Mutations in an antibody Fv against elongation factor Tu

The target was elongation factor Tu from Epilithonimas, possibly a single domain of it: MERKPDFKAQITYFSSYKSGLTSPFSSGFRCVLRFPFINKDFFCIQNYIDTELVFPGENVTTNISVLDNIKDLYKGLDFELFLNTVKIGEGVITEVYLSSSST

Starting Fv, with heavy (HC) and light (LC) chains each numbered sequentially: VH: EVQLVESGGGLVKPGGSLRLSCAASGFTFSSYYMHWVRQTPEKRLEWVATIGNDGSNKYFPDSVKGRFTISRDNAKNSLYLQMNSLRAEDTAVYYCARGKRRGIKYISSVLEVWGQGTTVTVSS VL: DIVMTQTPLSLSVTPGQPASISCKSSQRLVDHNGRTHLNWYLQKPGQSPQLLIYYVSDRASGVPDRFSGSGSGTDFTLKISRVEAEDVGVYYCMQALRYPFTFGGGTKVEIK

This is the structural model for those sequences.
């Protein structure tokens, strides 16, 4: 079941050398989202726009659904992605959807 | 009607260079990941390179990294493999291959359509 | 690198009889979402390889249902329920869990 996205982002996943991860990620992938200057981590679900698979080291455009209330998102906001405690990539918001910006 | 046609193979001496081309037709080339796979004289298949649909996301095995470069020209529906510092073990039939799509999404790791191959022989 | 080992190296089959090809990987082929990345290709005599099966058991377009794939973890099987003359060739498994993608050494199927 696809959740309505909160924003679109461009994500760069770290290479296997940096993250230690070697297998691909698929849409529905659940991970931890961390914004600068916010003292709260968020769970999120990624839905890749054009691909089923994203390998470590790839750059991808994705829709992201945050599994909690979130406010004050804006285009150009940077963030980090974690799987458990391992940082797996970084991203930047490229579009905030109206439902997220009004809540 | 989907076609992939490789060209540019030939005989080259060790240390030489060769550029392979793959002409694509019958599909929207810019929407697909593309790959090069080679088949050795012993009939062993080896993956050689991958390139993402927009020319990003390039991958190579260690055996060719630093010697081979992959590129594409989406306006010309063409895929390229530049091979430098060639060695005898690079002797093979080289295939280009198109990644699969399922619905509106591509599956980059599934090599759905293969060309006819072009032969590269590296020999003194 | 993930090593892919196929058995047998060759197989002679009476037409209409079943055939079974084994592929074993040196590592599990399951990703973070539980998907298993094992593909099968067939190279008929004088032709380039063609996709038969991806994701262990999903048949490619136009592939007859007499071809089936199964397995999990590190052990995978391709079965042909009733071998036909057009099924002769070399079958390769391939892992696509991580780069570099690697192929098995091939299994030659021929009619006896």

All structures and binding effects here were predicted by computation, and none was measured.

The first candidate, HC I107Y in CDR-H3, ranked far worse than the starting design. Isoleucine had rested against target E52 and L53. The tyrosine variant could not be placed reliably, so crowding by the larger ring was only a possible explanation.

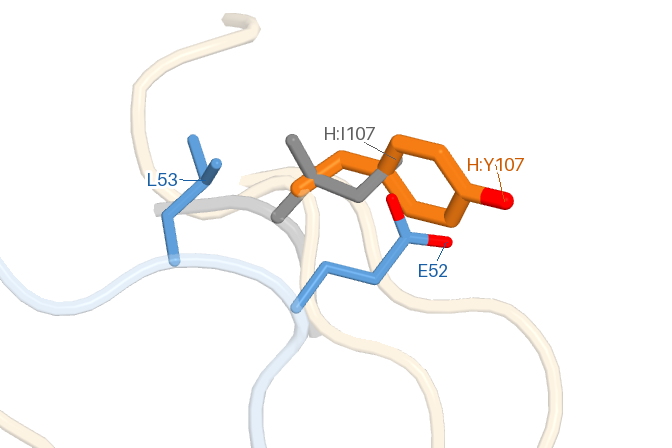
HC I107Y overlaid on the earlier pose, with the old side chain in gray, the new one in orange and target E52 and L53 in blue. Dashes in these pictures mark polar contacts in a single prediction; only those that persist from model to model count as bonds in the text.

HC S109A, also in CDR-H3, had a negative predicted effect. Serine had lain against target F55. Its hydroxyl may have mattered, but the alanine variant's pose was too uncertain to show how.

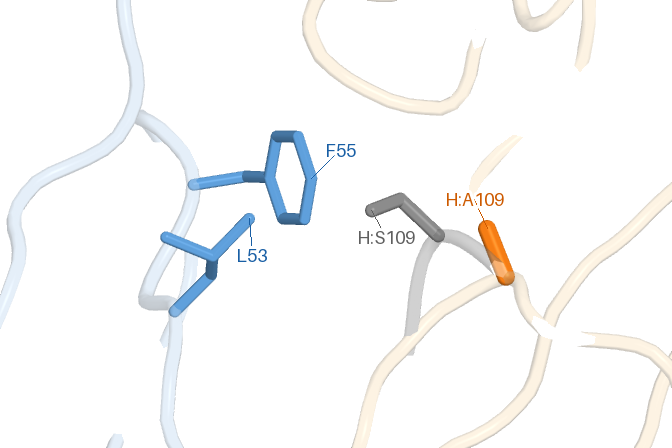
HC S109A beside target L53 and F55.

With HC Y106R in CDR-H3, the modelled interface improved. Like tyrosine, arginine lay against target D50 and T51 and used its backbone to hydrogen-bond to T51 and the backbones of D50 and E52. It added a salt bridge to D50, suggesting that positive charge suited this acidic loop. Although HC N57 lost its hydrogen bond to the target N59 backbone, the candidate became the incumbent.

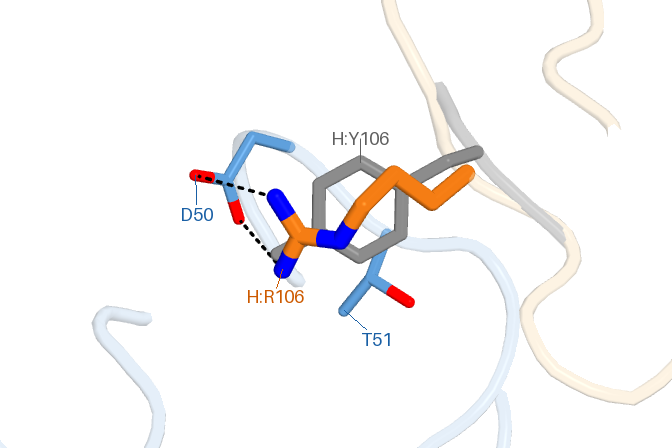
HC Y106R with target D50 and T51.

Next door, HC K105T was predicted to bind much more weakly. Lysine had stretched along target D50, T51 and E52 and hydrogen-bonded to N47 and the Y48 backbone. Threonine kept only the packing against D50 and T51, probably because it was too short to reach the strand, and it offered the acidic loop no charge.

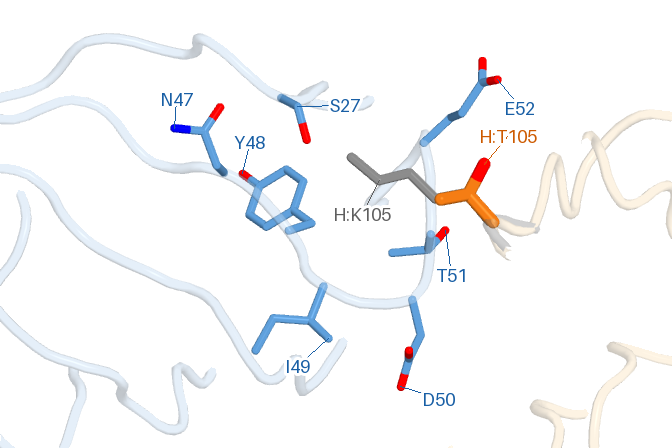
HC K105T with target S27 and N47 through E52.

HC R106L ranked worse than the incumbent. Leucine preserved the backbone hydrogen bonds and the contact with target T51, but gave up the packing and salt bridge with D50. This supported the inference that arginine's advantage lay in engaging the aspartate.

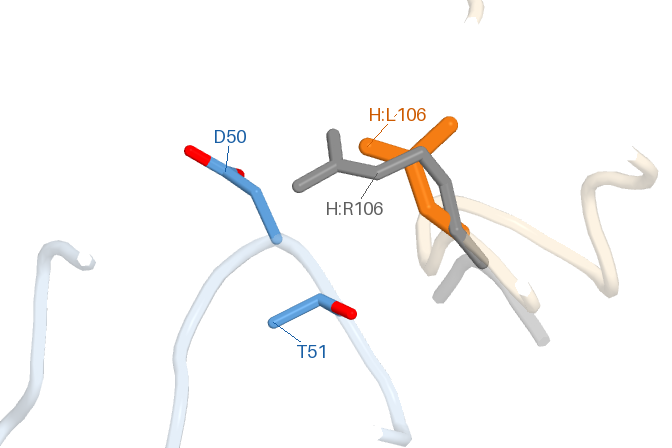
HC R106L near target D50 and T51.

HC I107N was predicted to destabilize the complex. Asparagine retained isoleucine's contacts with target E52 and L53 and added a hydrogen bond to E52, while HC R106 and LC N33 also gained contacts. These gains did not explain the result; perhaps a polar amide was a poorer neighbour for target L53.

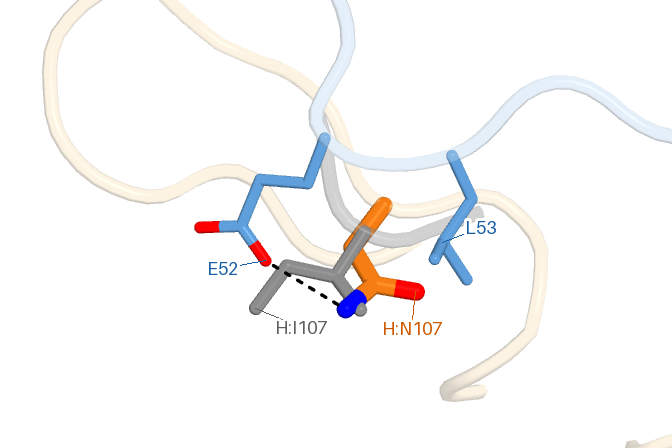
HC I107N with target E52 and L53.

LC L97V in CDR-L3 left the ranking essentially unchanged, and the incumbent stayed. Leucine had leaned on target S23, whereas the shorter valine only grazed T22, S23, P24 and F55. Either that packing mattered little, or contacts gained by HC N57 and LC N33 offset it.

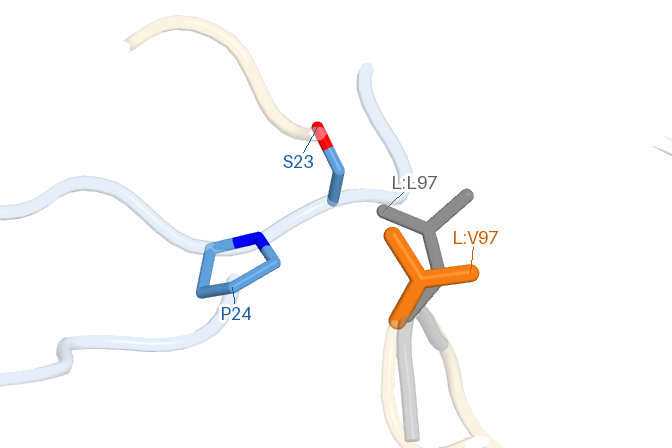
LC L97V beside target S23 and P24.

The candidate with LC N33S in CDR-L1 was predicted to bind more tightly and became the incumbent, retaining HC Y106R. Asparagine had hydrogen-bonded to target S26; serine bonded to that residue's backbone and nestled against S26 and F29. LC D31 gained a hydrogen bond to target S26, and LC H32 a backbone-to-backbone bond with target P24, suggesting that the smaller residue let the loop settle closer. Farther away, HC K105 gained contact with target I49, while HC Y59 and LC H37 lost some contacts.

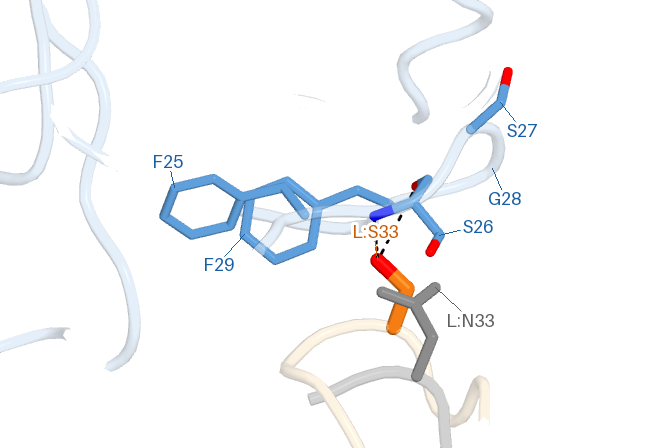
LC N33S with target F25 through F29.

The modelled interface deteriorated with LC Y99N in CDR-L3. Tyrosine had packed against target F55, but asparagine found no lasting partner, consistent with that phenyl ring needing a broad nonpolar neighbour. HC I107 also lost contact with target L53, and LC Y55 its hydrogen bond to target E52.

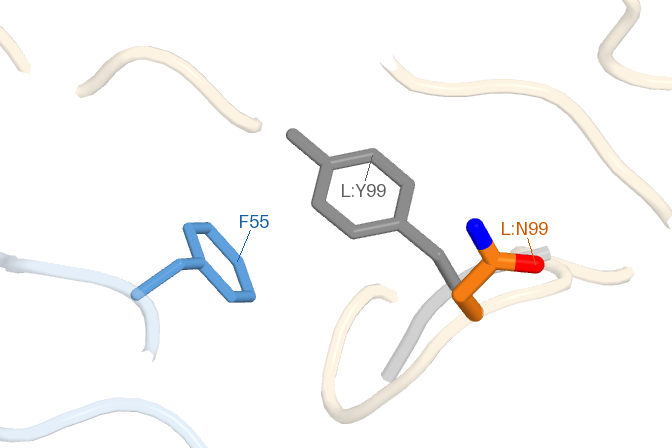
LC Y99N beside target F55.

For LC H32L in CDR-L1, the predicted effect was negative. Histidine had touched target L21, S23, F25, F29 and L83 while its backbone bonded to P24. Leucine kept only F25, and LC S33 lost its hold on target S26 and F29. The flat ring apparently fitted this largely nonpolar patch in a way that hydrophobicity alone could not replace.

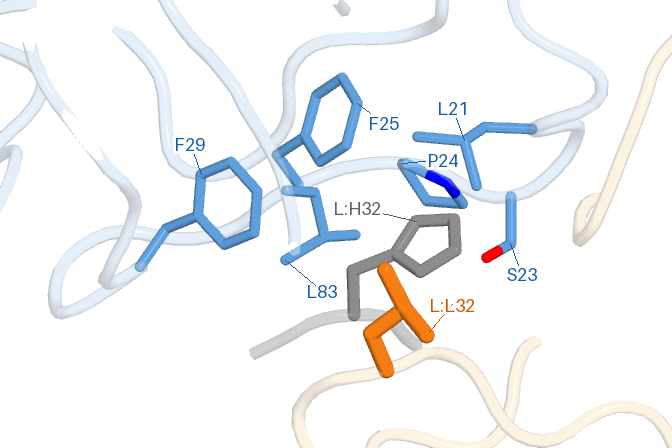
LC H32L among target L21, S23, P24, F25, F29 and L83.

HC I107L was predicted to bind more weakly. Leucine kept isoleucine's contact with target E52 but not L53, and the bond from LC Y55 to target E52 disappeared. Since the side chains are isomers, the position of the branch seemed to matter.

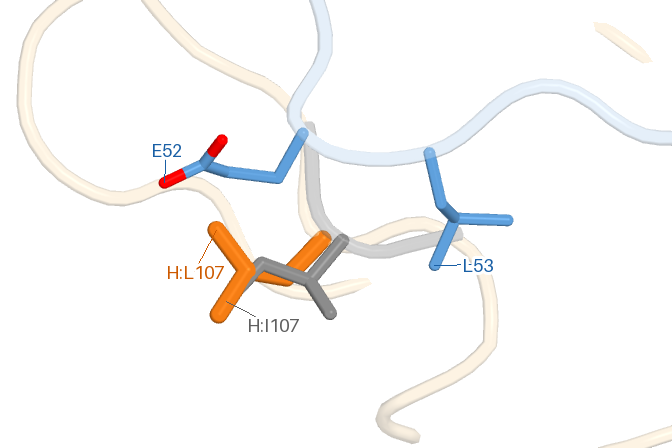
HC I107L with target E52 and L53.

HC R102H in CDR-H3 ranked worse. Arginine had formed a salt bridge with target E52, whereas histidine, shorter and mostly neutral, made no persistent contact. HC I107 also let go of target L53, and LC Y55 of target E52, so the bridge may have helped organize its surroundings.

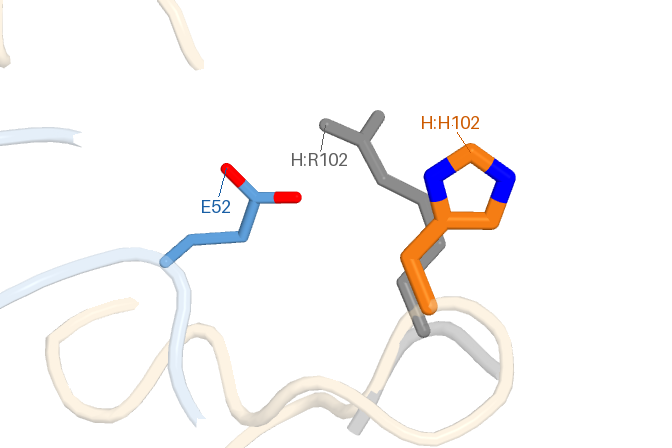
HC R102H near target E52.

HC S109N was predicted to stabilize the complex and joined the incumbent. Serine had touched only target F55, while asparagine reached L53 as well. The larger polar side chain probably helped by covering more of this loop.

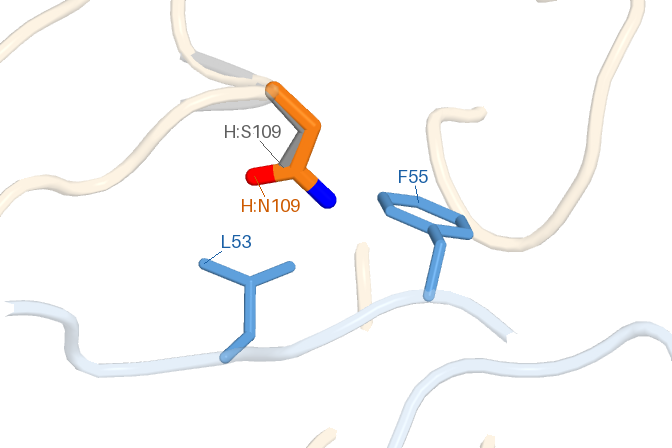
HC S109N with target L53 and F55.

With LC D31V in CDR-L1, the modelled interface deteriorated sharply. Aspartate had rested on target P24 and hydrogen-bonded to S26; valine, whose side chain cannot form such a bond, held neither. The losses extended across the interface, as HC Y59 lost its bond to target E58, and HC K105 its contacts with target N47 and I49.

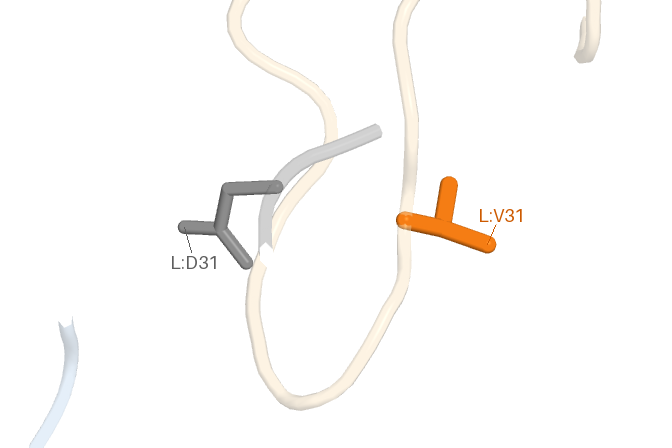
LC D31V with the earlier binder overlaid on the new pose and no target residue near enough to draw.

LC D31H ranked far worse than the incumbent. Histidine stayed against target P24 and bonded to its backbone, but lacked the bond to S26. The same HC contacts vanished as with valine, despite gains by HC N57 and HC Y59. Together, these mutations suggested a need for a compact hydrogen-bond acceptor facing target S26.

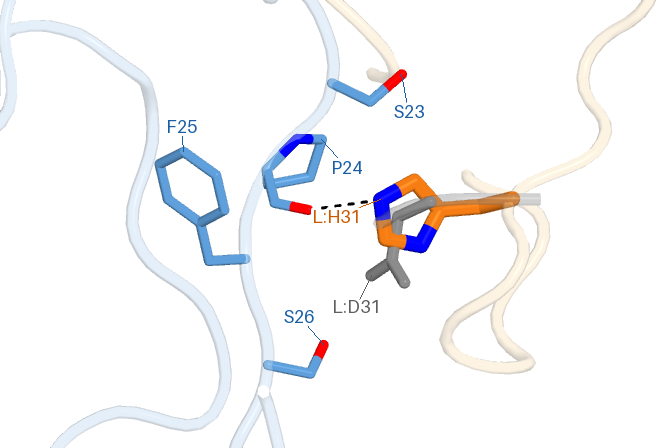
LC D31H with target S23 through S26.

HC I107K had a strongly negative predicted effect. No dependable pose emerged to show what replaced isoleucine's packing against target E52 and L53. A nearby glutamate was evidently not enough to make positive charge favorable here.

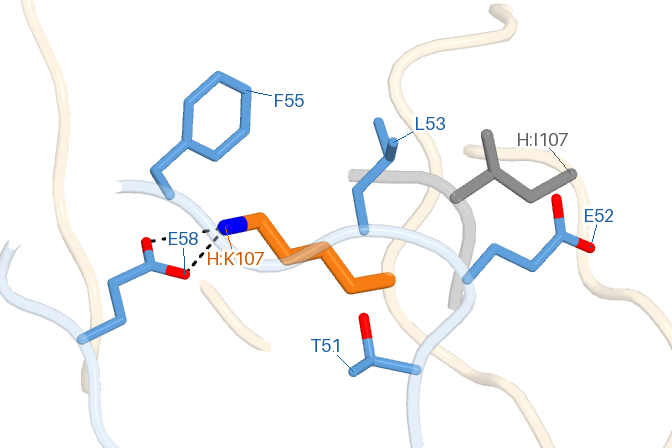
HC I107K with target T51, E52, L53, F55 and E58.

The best design carried HC Y106R, HC S109N and LC N33S. It ranked far better than the start, and its interface was predicted with confidence.

Final Fv: VH: EVQLVESGGGLVKPGGSLRLSCAASGFTFSSYYMHWVRQTPEKRLEWVATIGNDGSNKYFPDSVKGRFTISRDNAKNSLYLQMNSLRAEDTAVYYCARGKRRGIKRISNVLEVWGQGTTVTVSS VL: DIVMTQTPLSLSVTPGQPASISCKSSQRLVDHSGRTHLNWYLQKPGQSPQLLIYYVSDRASGVPDRFSGSGSGTDFTLKISRVEAEDVGVYYCMQALRYPFTFGGGTKVEIK

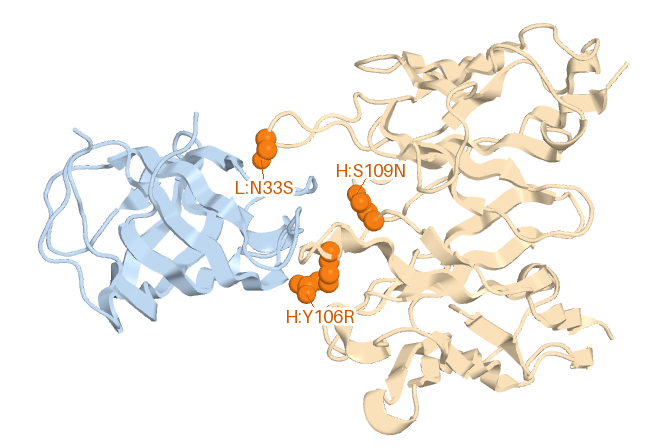
The final complex, with the target in pale blue, the binder in pale orange and the mutated side chains as orange spheres.

Along target N47 to F55, the predictions favored long, positive CDR-H3 side chains: HC R102 paired with target E52, HC K105 reaching target N47 and Y48, and HC R106 beside target D50. The R106 salt bridge was absent from the final model, although its packing and backbone bonds persisted. Target L53 and F55 were best served by nonpolar, beta-branched isoleucine at HC 107, asparagine at HC 109 and an aromatic ring at LC 99.

Along target L21 to F29, they favored a closely fitted CDR-L1, with aspartate at LC 31 accepting a hydrogen bond, histidine's ring at LC 32 and a small serine at LC 33. They argued against shortening and neutralizing the basic CDR-H3 residues, trimming HC 109 to alanine, removing the ring at LC 99, or replacing LC D31, LC H32 or HC I107, where even leucine ranked worse than isoleucine.